Designing a minibinder against a component of DNA polymerase V

The target is a component of DNA polymerase V: MSKKLPIYFSDDAWSSLQDLMGPEGKPSPTINSMLEQIVQQAELADQLRLTPVLPQSKVSIPVSLERIPAGPAFSTKDEQGKAIDLNEFLIQNPISTFIAHVDSESMLGVGLEVNDPIIIDRSIEAKHYDIVVALIDNNDSTIKRLMMTNKMSKSDIKDIFGDENYPLPQLWLKAENPEYEHIIPTENQTFVIWGVVTFNLKRLYHR

Starting binder: MRLVRAQLYLFQQNALEFEKYNLDPVRMEKKLKVILDTFENLYDAVKDELSEDEKQEYRLFKEFMEDYIEKEVKAAQ

Co-folded model of the target and the binder:
């Protein structure tokens, strides 16, 4: 049930509202959207432990042109590679890019461990098999593999569900850990792909 | 500091839409300036309760927002 209240605006507040709603906007939808976005953004930031990417320096790091062997014999030389700035390598568009931290084991099979830092880019259009952050019913964010059913063969479906005719919506979310269930949204659920995970920045040094 | 950070994320959402949908840069400048003003006012209301790290975070976010408006939105006009 909506509420109807008269509201007195100061001149400054009214001017700000007009700037936010624009010439074709209306006060009520604008105010409602702002309040809902403020709450949703605060909850999302808490759930994902988001950090904006704010490059503060350029540090050129040499990249070896040769593959580094895994064995004891080394070929010698990695100082001649083209230099790379890690901020430029990791961050394509800072306004759309975030650092977050993995909060569950549902993607453990592809190396995403709890507390691993990850890079998320919201400007990327998600494709079949991308790892994504998704919002379901505005409750919690989740990190999963995006599956597009029209891109799957019957063999793929049978391998995952045991039945090549298993009923699937066009978009669903695959866990990469057998102890976790896939997320198959119902028609009554809202489902939003918030961003694409582009990197796992797993720390391998623990001292 | 949660509501202060929420303004940055609201700024980023509007900036993403500006770039995706090729929106009017004059109107977008006005909209983003309102969000930035709100961000600054929320910070001023709580700054005495914040750590030095949180205050430095605010300064970096403010610079990021100001640079974006100047270099991307006003430059598109």
């Amino acid at each position: 049930m909506s509420k109807k209240l008269p509201i007195y605006f100061s001149d400054d507040a009214w001017s700000s509202l007009q700037d936010l709603m624009g010439p074709e906007g209306k006060p009520s939808p604008t105010i409602n959207s702002m309040l809902e976005q403020i709450v949703q953004q605060a909850e999302l930031a808490d759930q994902l432990r988001l950090t904006p990417v704010l490059p503060q320096s350029k540090v050129s790091i040499p990249v070896s042109l040769e593959r580094i062997p895994a064995g004891p014999a080394f070929s010698t030389k990695d100082e001649q590679g083209k230099a790379i700035d890690l901020n430029e390598f990791l961050i394509q568009n800072p306004i759309s890019t975030f650092i977050a931290h993995v909060d569950s084991e549902s993607m453990l099979g592809v190396g995403l461990e709890v507390n691993d830092p990850i890079i998320i880019d919201r400007s990327i259009e998600a494709k079949h098999y991308d790892i994504v952050v998704a919002l379901i019913d505005n409750n919690d964010s989740t990190i999963k593999r995006l599956m597009m059913t029209n891109k799957m063969s019957k063999s793929d479906i049978k391998d995952i569900f045991g039945d090549e005719n298993y009923p699937l919506p066009q978009l669903w979310l695959k866990a990469e850990n057998p102890e976790y269930e896939h997320i198959i949204p119902t028609e009554n659920q809202t489902f939003v792909i918030w961003g694409v995970v582009t990197f796992n920045l797993k720390r391998l040094y623990h001292r | 500091m949660r509501l202060v950070r929420a303004q940055l994320y609201l700024f980023q959402q509007n900036a993403l839409e500006f770039e995706k949908y090729n929106l009017d840069p004059v109107r977008m400048e006005k909209k983003l300036k309102v969000i930035l003003d709100t961000f600054e006012n929320l910070y001023d209301a709580v700054k005495d309760e914040l750590s030095e790290d949180e205050k430095q975070e605010y300064r970096l976010f403010k610079e990021f927002m100001e640079d974006y408006i100047e270099k991307e939105v006003k430059a598109a006009q």

All structures and outcomes described here are computed predictions, plausible but not verified by measurement.

1. The starting binder is the first reference, and the change is Y9M, in helix 1. Tyr9 lies against target Gln41, Ala45, Pro52 and Phe98 and hydrogen-bonds to the backbone of target Leu50. Carrying Y9M, the binder is predicted to attach about as firmly as before. Methionine keeps only the contacts with Gln41 and Phe98, which suggests that neither the ring nor its hydroxyl is essential. The reference keeps Tyr9.

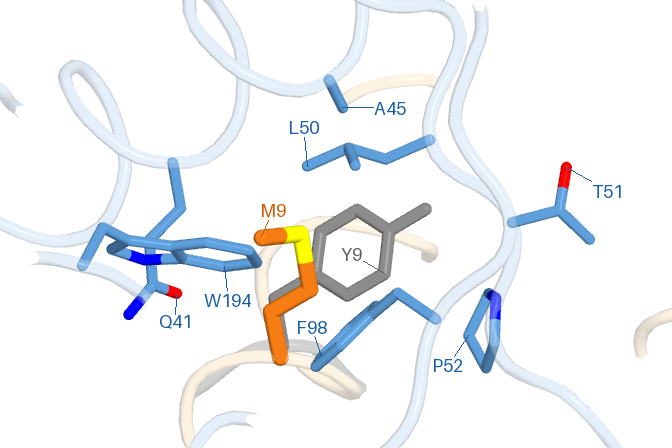
Y9M, with the old side chain gray, the new one orange, and target residues, including Gln41, Ala45, Leu50, Pro52 and Phe98, blue. Here and below, any dashes link polar atoms that lie close in one sampled model; the text follows the consensus of the predictions, so the two can differ.

2. The change L8F replaces a helix 1 leucine that rests on target Pro52. The result is likely a poorer binder than the reference, and Leu8 stays. No reliable bound arrangement emerges, so the new contacts are unknown. One possibility is that the rigid phenyl ring needs more room than this site offers.

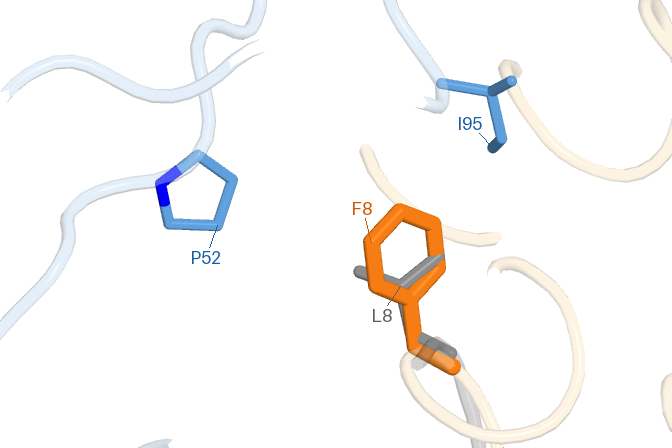
L8F beside target Pro52 and Ile95.

3. Y9W puts a larger ring in place of the tyrosine that touches target Gln41, Ala45, Leu50, Pro52 and Phe98. The predicted effect on binding is neutral. Tryptophan contacts Gln41 and Leu50, while binder Arg2 loses its salt bridge to target Asp46. Like methionine, it seems to supply enough nonpolar surface to stand in for tyrosine. The reference is unchanged.

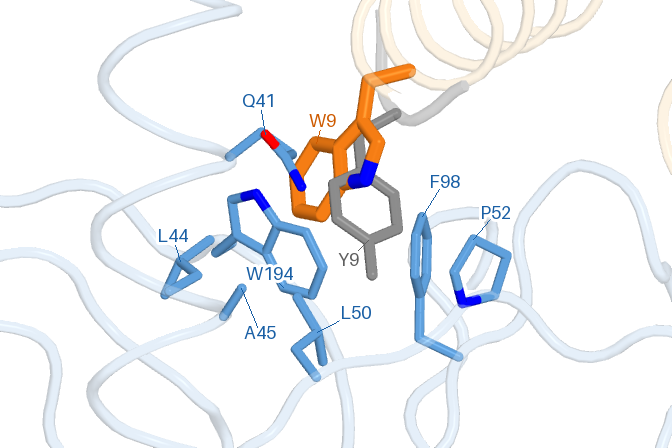
Y9W among target Gln41, Leu44, Ala45, Leu50, Pro52 and Phe98.

4. F64T alters helix 3, where Phe64 covers target Leu54, Pro94 and Ile95. Modelling this change suggests poorer binding, so Phe64 stays. The binder can no longer be placed on the target with confidence. Threonine is short and partly polar, and it probably cannot span the hydrophobic patch that the ring covers.

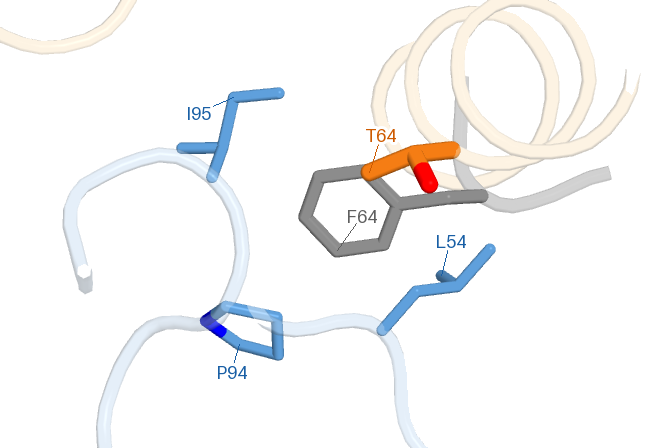
F64T facing target Leu54, Pro94 and Ile95.

5. Q7A shortens a helix 1 glutamine that only grazes target Ile38. When you put Q7A into the binder, predicted affinity rises, and this design becomes the reference. Alanine also hardly reaches Ile38, but its neighbours gain contacts: binder Arg5 with target Pro52, and binder Ala6 with target Gln41 and Ala42. Binder Tyr9 and Arg27 lose hydrogen bonds to the target backbone at Leu50 and Met21, respectively, and binder Val34 leaves target Asp19. Being small and helix-favoring, alanine may let helix 1 settle better against the target.

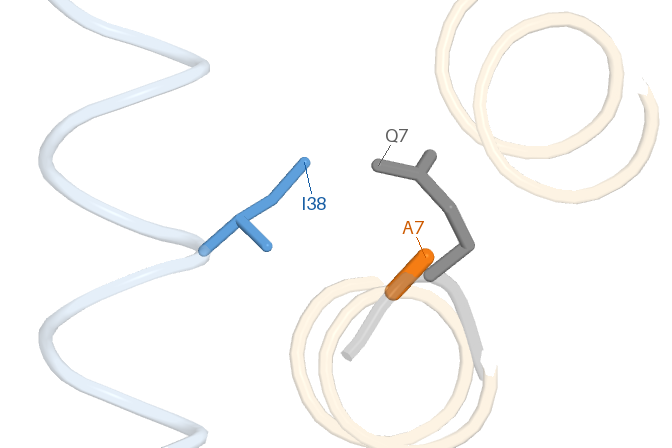
Q7A next to target Ile38.

6. L8F is now made on the reference that carries Q7A, where Leu8 still touches target Pro52. If it is applied, binding is expected to drop sharply, so the reference keeps leucine. Again there is no trustworthy bound structure to explain the loss. A setback in both backgrounds suggests that shape matters here, since both side chains are hydrophobic.

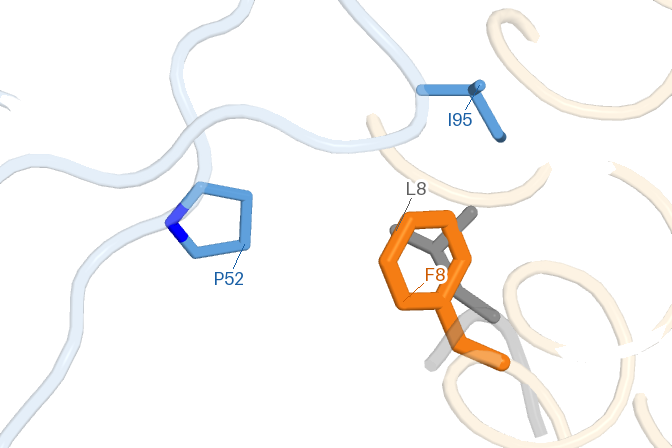
L8F in the Q7A background, with target Pro52 and Ile95.

7. F61M exchanges a helix 3 ring that sits against target Pro52 and Leu54 for a flexible chain. Carrying F61M, the binder is predicted to attach far more firmly, and this design becomes the reference. Methionine touches only Leu54, so the contacts alone do not explain the gain. Perhaps a slimmer, adaptable side chain fits with less strain.

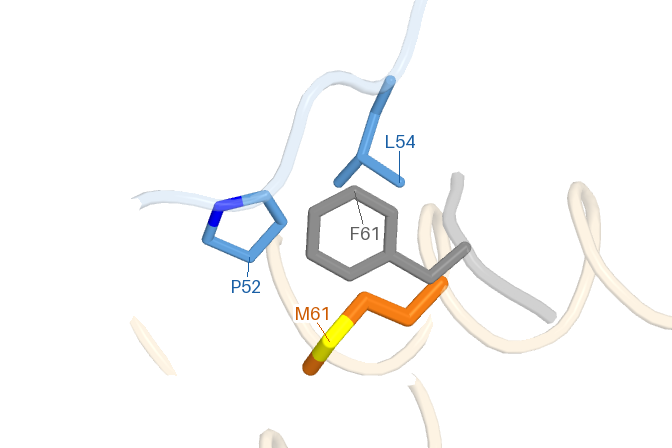
F61M beside target Pro52 and Leu54.

8. Y9K introduces a positive charge where Tyr9 now nestles among target Gln41, Ala45, Leu50, Pro52 and Phe98. The prediction is a far poorer binder than the reference, and Tyr9 stays. Lysine retains only Gln41 and Ala45. Binder Arg5 and Met61 also lose target Pro52 and Leu54, although binder Ala7 reaches target Ile38 and binder Lys33 pairs with target Asp12. Since methionine and tryptophan are tolerated, the likely problem is the cost of taking a charge out of water into largely nonpolar surroundings.

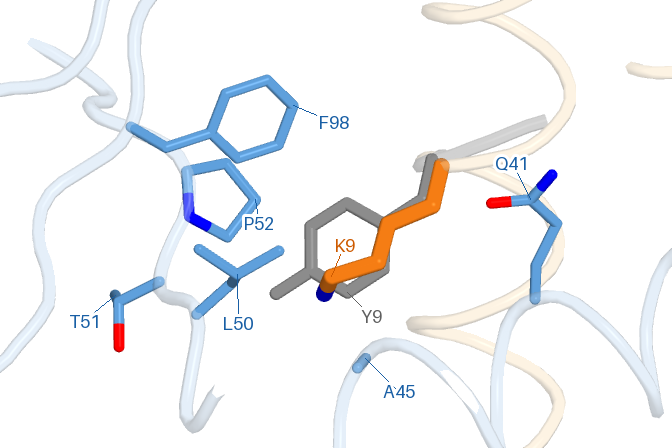
Y9K among target Gln41, Ala45, Leu50, Pro52 and Phe98.

9. L10K replaces the next residue in helix 1, a leucine lying along target Gln37, Ile38 and Gln41. The computed effect on binding is negative, so Leu10 is kept. Lysine preserves these contacts and adds a hydrogen bond to Gln37. Binder Leu3 and Leu42 reach target Val39 and Ile38, while binder Tyr9 leaves Gln41. The new bond probably does not repay the partial burial of a charge: added contacts need not make a better design.

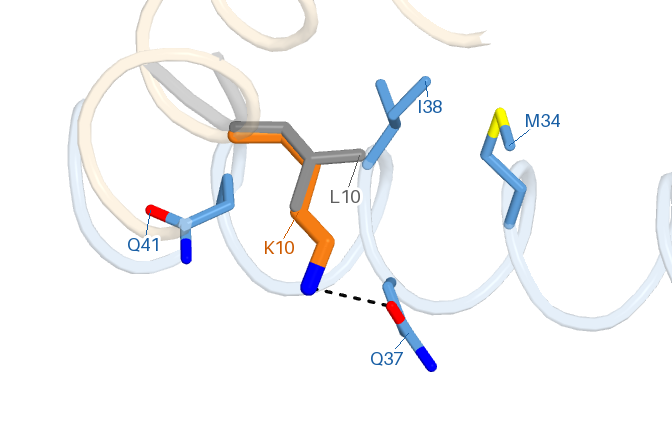
L10K against target Met34, Gln37, Ile38 and Gln41.

10. L16Y lies farther along helix 1, where Leu16 meets target loop residues Arg122 and Ser123. Modelling suggests essentially unchanged binding, and the reference stands. Tyrosine touches Arg122 but not Ser123. An aromatic ring can lie comfortably against arginine, which may offset the lost contact.

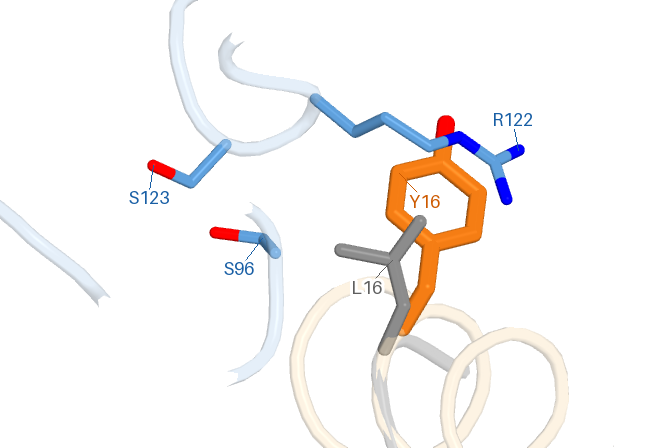
L16Y near target Ser96, Arg122 and Ser123.

11. Q12L removes an amide from helix 1. Gln12 hydrogen-bonds to the backbone of target Ile95 and presses against both Ile95 and target Phe98. When you put Q12L into the binder, predicted affinity falls, so Gln12 stays. Leucine touches the same residues but cannot form the bond. Binder Arg5, Leu10 and Phe11 lose target Pro52, Gln41 and Ile95, respectively, while binder Glu19 gains Ile95. A likely cost is covering a polar backbone group without giving it a partner.

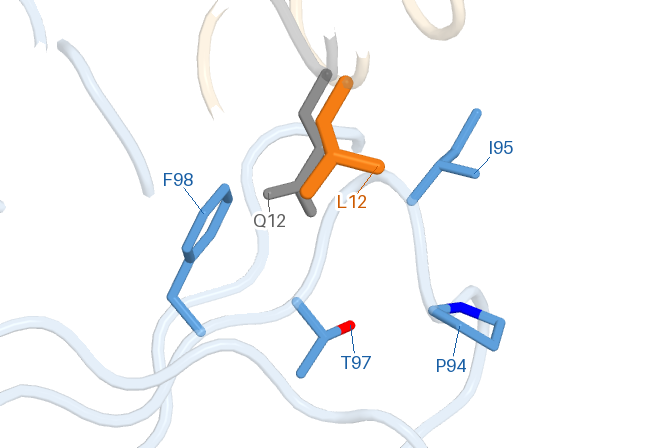
Q12L beside target Pro94, Ile95, Thr97 and Phe98.

12. T38L is in helix 2, where Thr38 touches target Met34. If this change is applied, binding is predicted to go up, and the design becomes the reference. Leucine keeps Met34 and extends to target Ile31. Binder Ala7 and Leu42 now contact target Ile38 and binder Lys31 meets target Met34, though binder Leu10 leaves target Gln41. The longer, wholly nonpolar side chain probably covers this hydrophobic face of the target helix more completely.

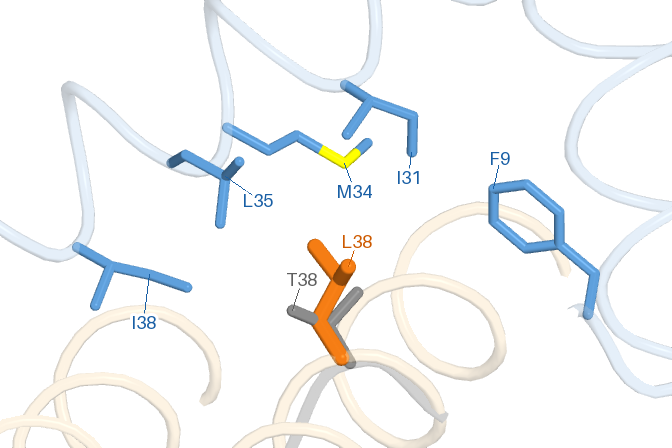
T38L among target Phe9, Ile31, Met34, Leu35 and Ile38.

13. Q12L is made on the reference that includes T38L. Gln12 still contacts target Ile95 and Phe98 and bonds to the Ile95 backbone. Carrying Q12L, the binder is expected to attach less firmly, and glutamine is retained. Leucine again keeps the packing without the bond. Binder Tyr9 regains its bond to target Leu50, and binder Leu16 and Glu19 reach target Ser96 and Ile95, but binder Arg5, Phe11 and Lys31 give up contacts. The repeated result supports the inference that the amide matters.

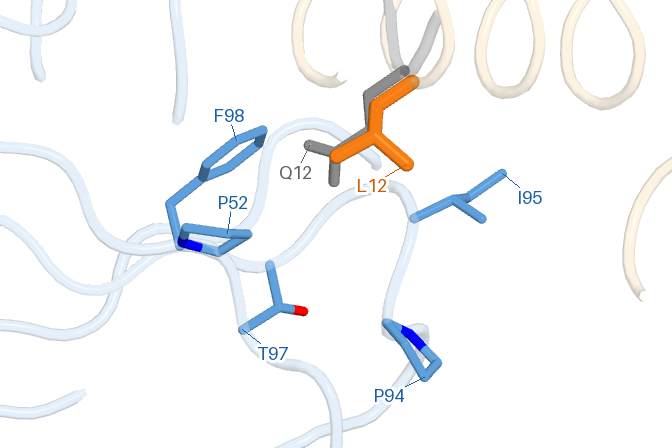
Q12L in the T38L background, with target Pro52, Pro94, Ile95, Thr97 and Phe98.

14. K30A trims a helix 2 lysine that lies across target Ser16, Asp19 and Leu20 and forms a salt bridge with Asp19. The result is likely on par with the reference, which keeps Lys30. Alanine still touches Asp19 and Leu20. Binder Leu10 regains target Gln41, and binder Arg27 trades its packing against Leu20 for a hydrogen bond to that residue's backbone. The salt bridge may be worth little, as is common where water competes for both charges.

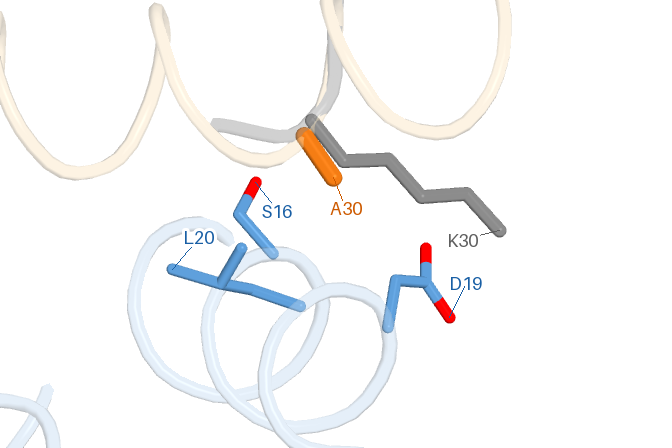
K30A opposite target Ser16, Asp19 and Leu20.

15. K30G removes the whole side chain of the same lysine, which contacts target Ser16, Asp19 and Leu20. The predicted effect on binding is neutral, and the reference is unchanged. Glycine merely brushes Ser16 and Leu20. Since even a residue that tends to loosen helices is tolerated, this side chain probably contributes little.

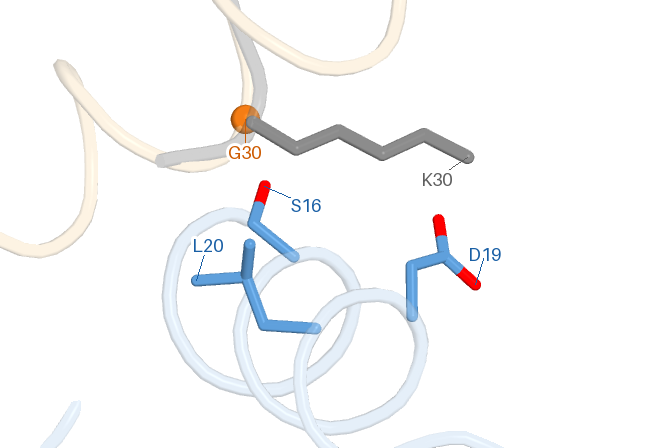
K30G opposite target Ser16, Asp19 and Leu20.

16. R27H lies one turn earlier in helix 2, where Arg27 leans on target Leu20. Modelling suggests about the same binding, so Arg27 stays. The shorter histidine scarcely reaches Leu20, which implies that this contact is also dispensable.

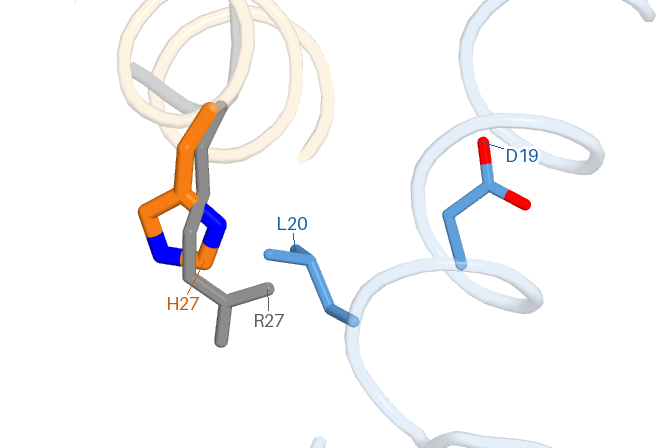
R27H near target Asp19 and Leu20.

The best design overall carries Q7A, T38L and F61M. It is predicted to bind far better than the start, and its interface is modelled with confidence.

Final binder: MRLVRAALYLFQQNALEFEKYNLDPVRMEKKLKVILDLFENLYDAVKDELSEDEKQEYRLMKEFMEDYIEKEVKAAQ

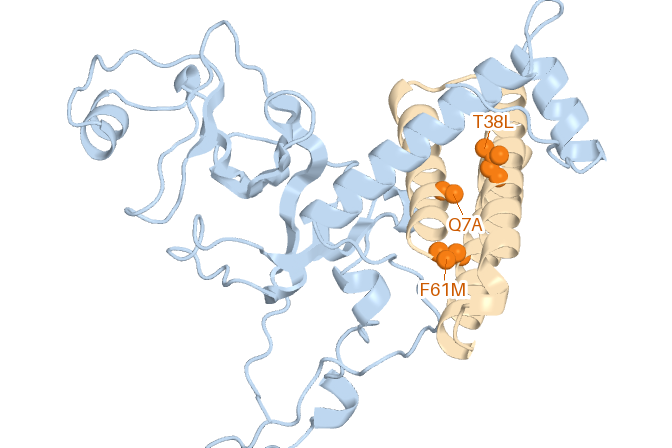
The final complex, with the target pale blue, the binder pale orange, and the side chains changed by Q7A, T38L and F61M as orange spheres.

The predictions favor a binder that covers the target's nonpolar patches with side chains of suitable shape. In helix 1, that means a small alanine at position 7, leucine at 8 against target Pro52, a sizeable uncharged residue at 9 (tyrosine, methionine or tryptophan), and leucine at 10 against target Gln37 and Ile38. Binder Gln12 supplies a polar anchor to the backbone of target Ile95. In helix 2, leucine at 38 suits target Ile31 and Met34. In helix 3, flexible methionine at 61 suits target Leu54, and phenylalanine at 64 covers target Leu54, Pro94 and Ile95. Binder positions 16, 27 and 30 tolerate the changes tried.

The predictions argue against lysine at binder positions 9 and 10, phenylalanine at 8 and 61, a short polar threonine at 38 and 64, and trading the hydrogen bond of Gln12 for nonpolar contact alone.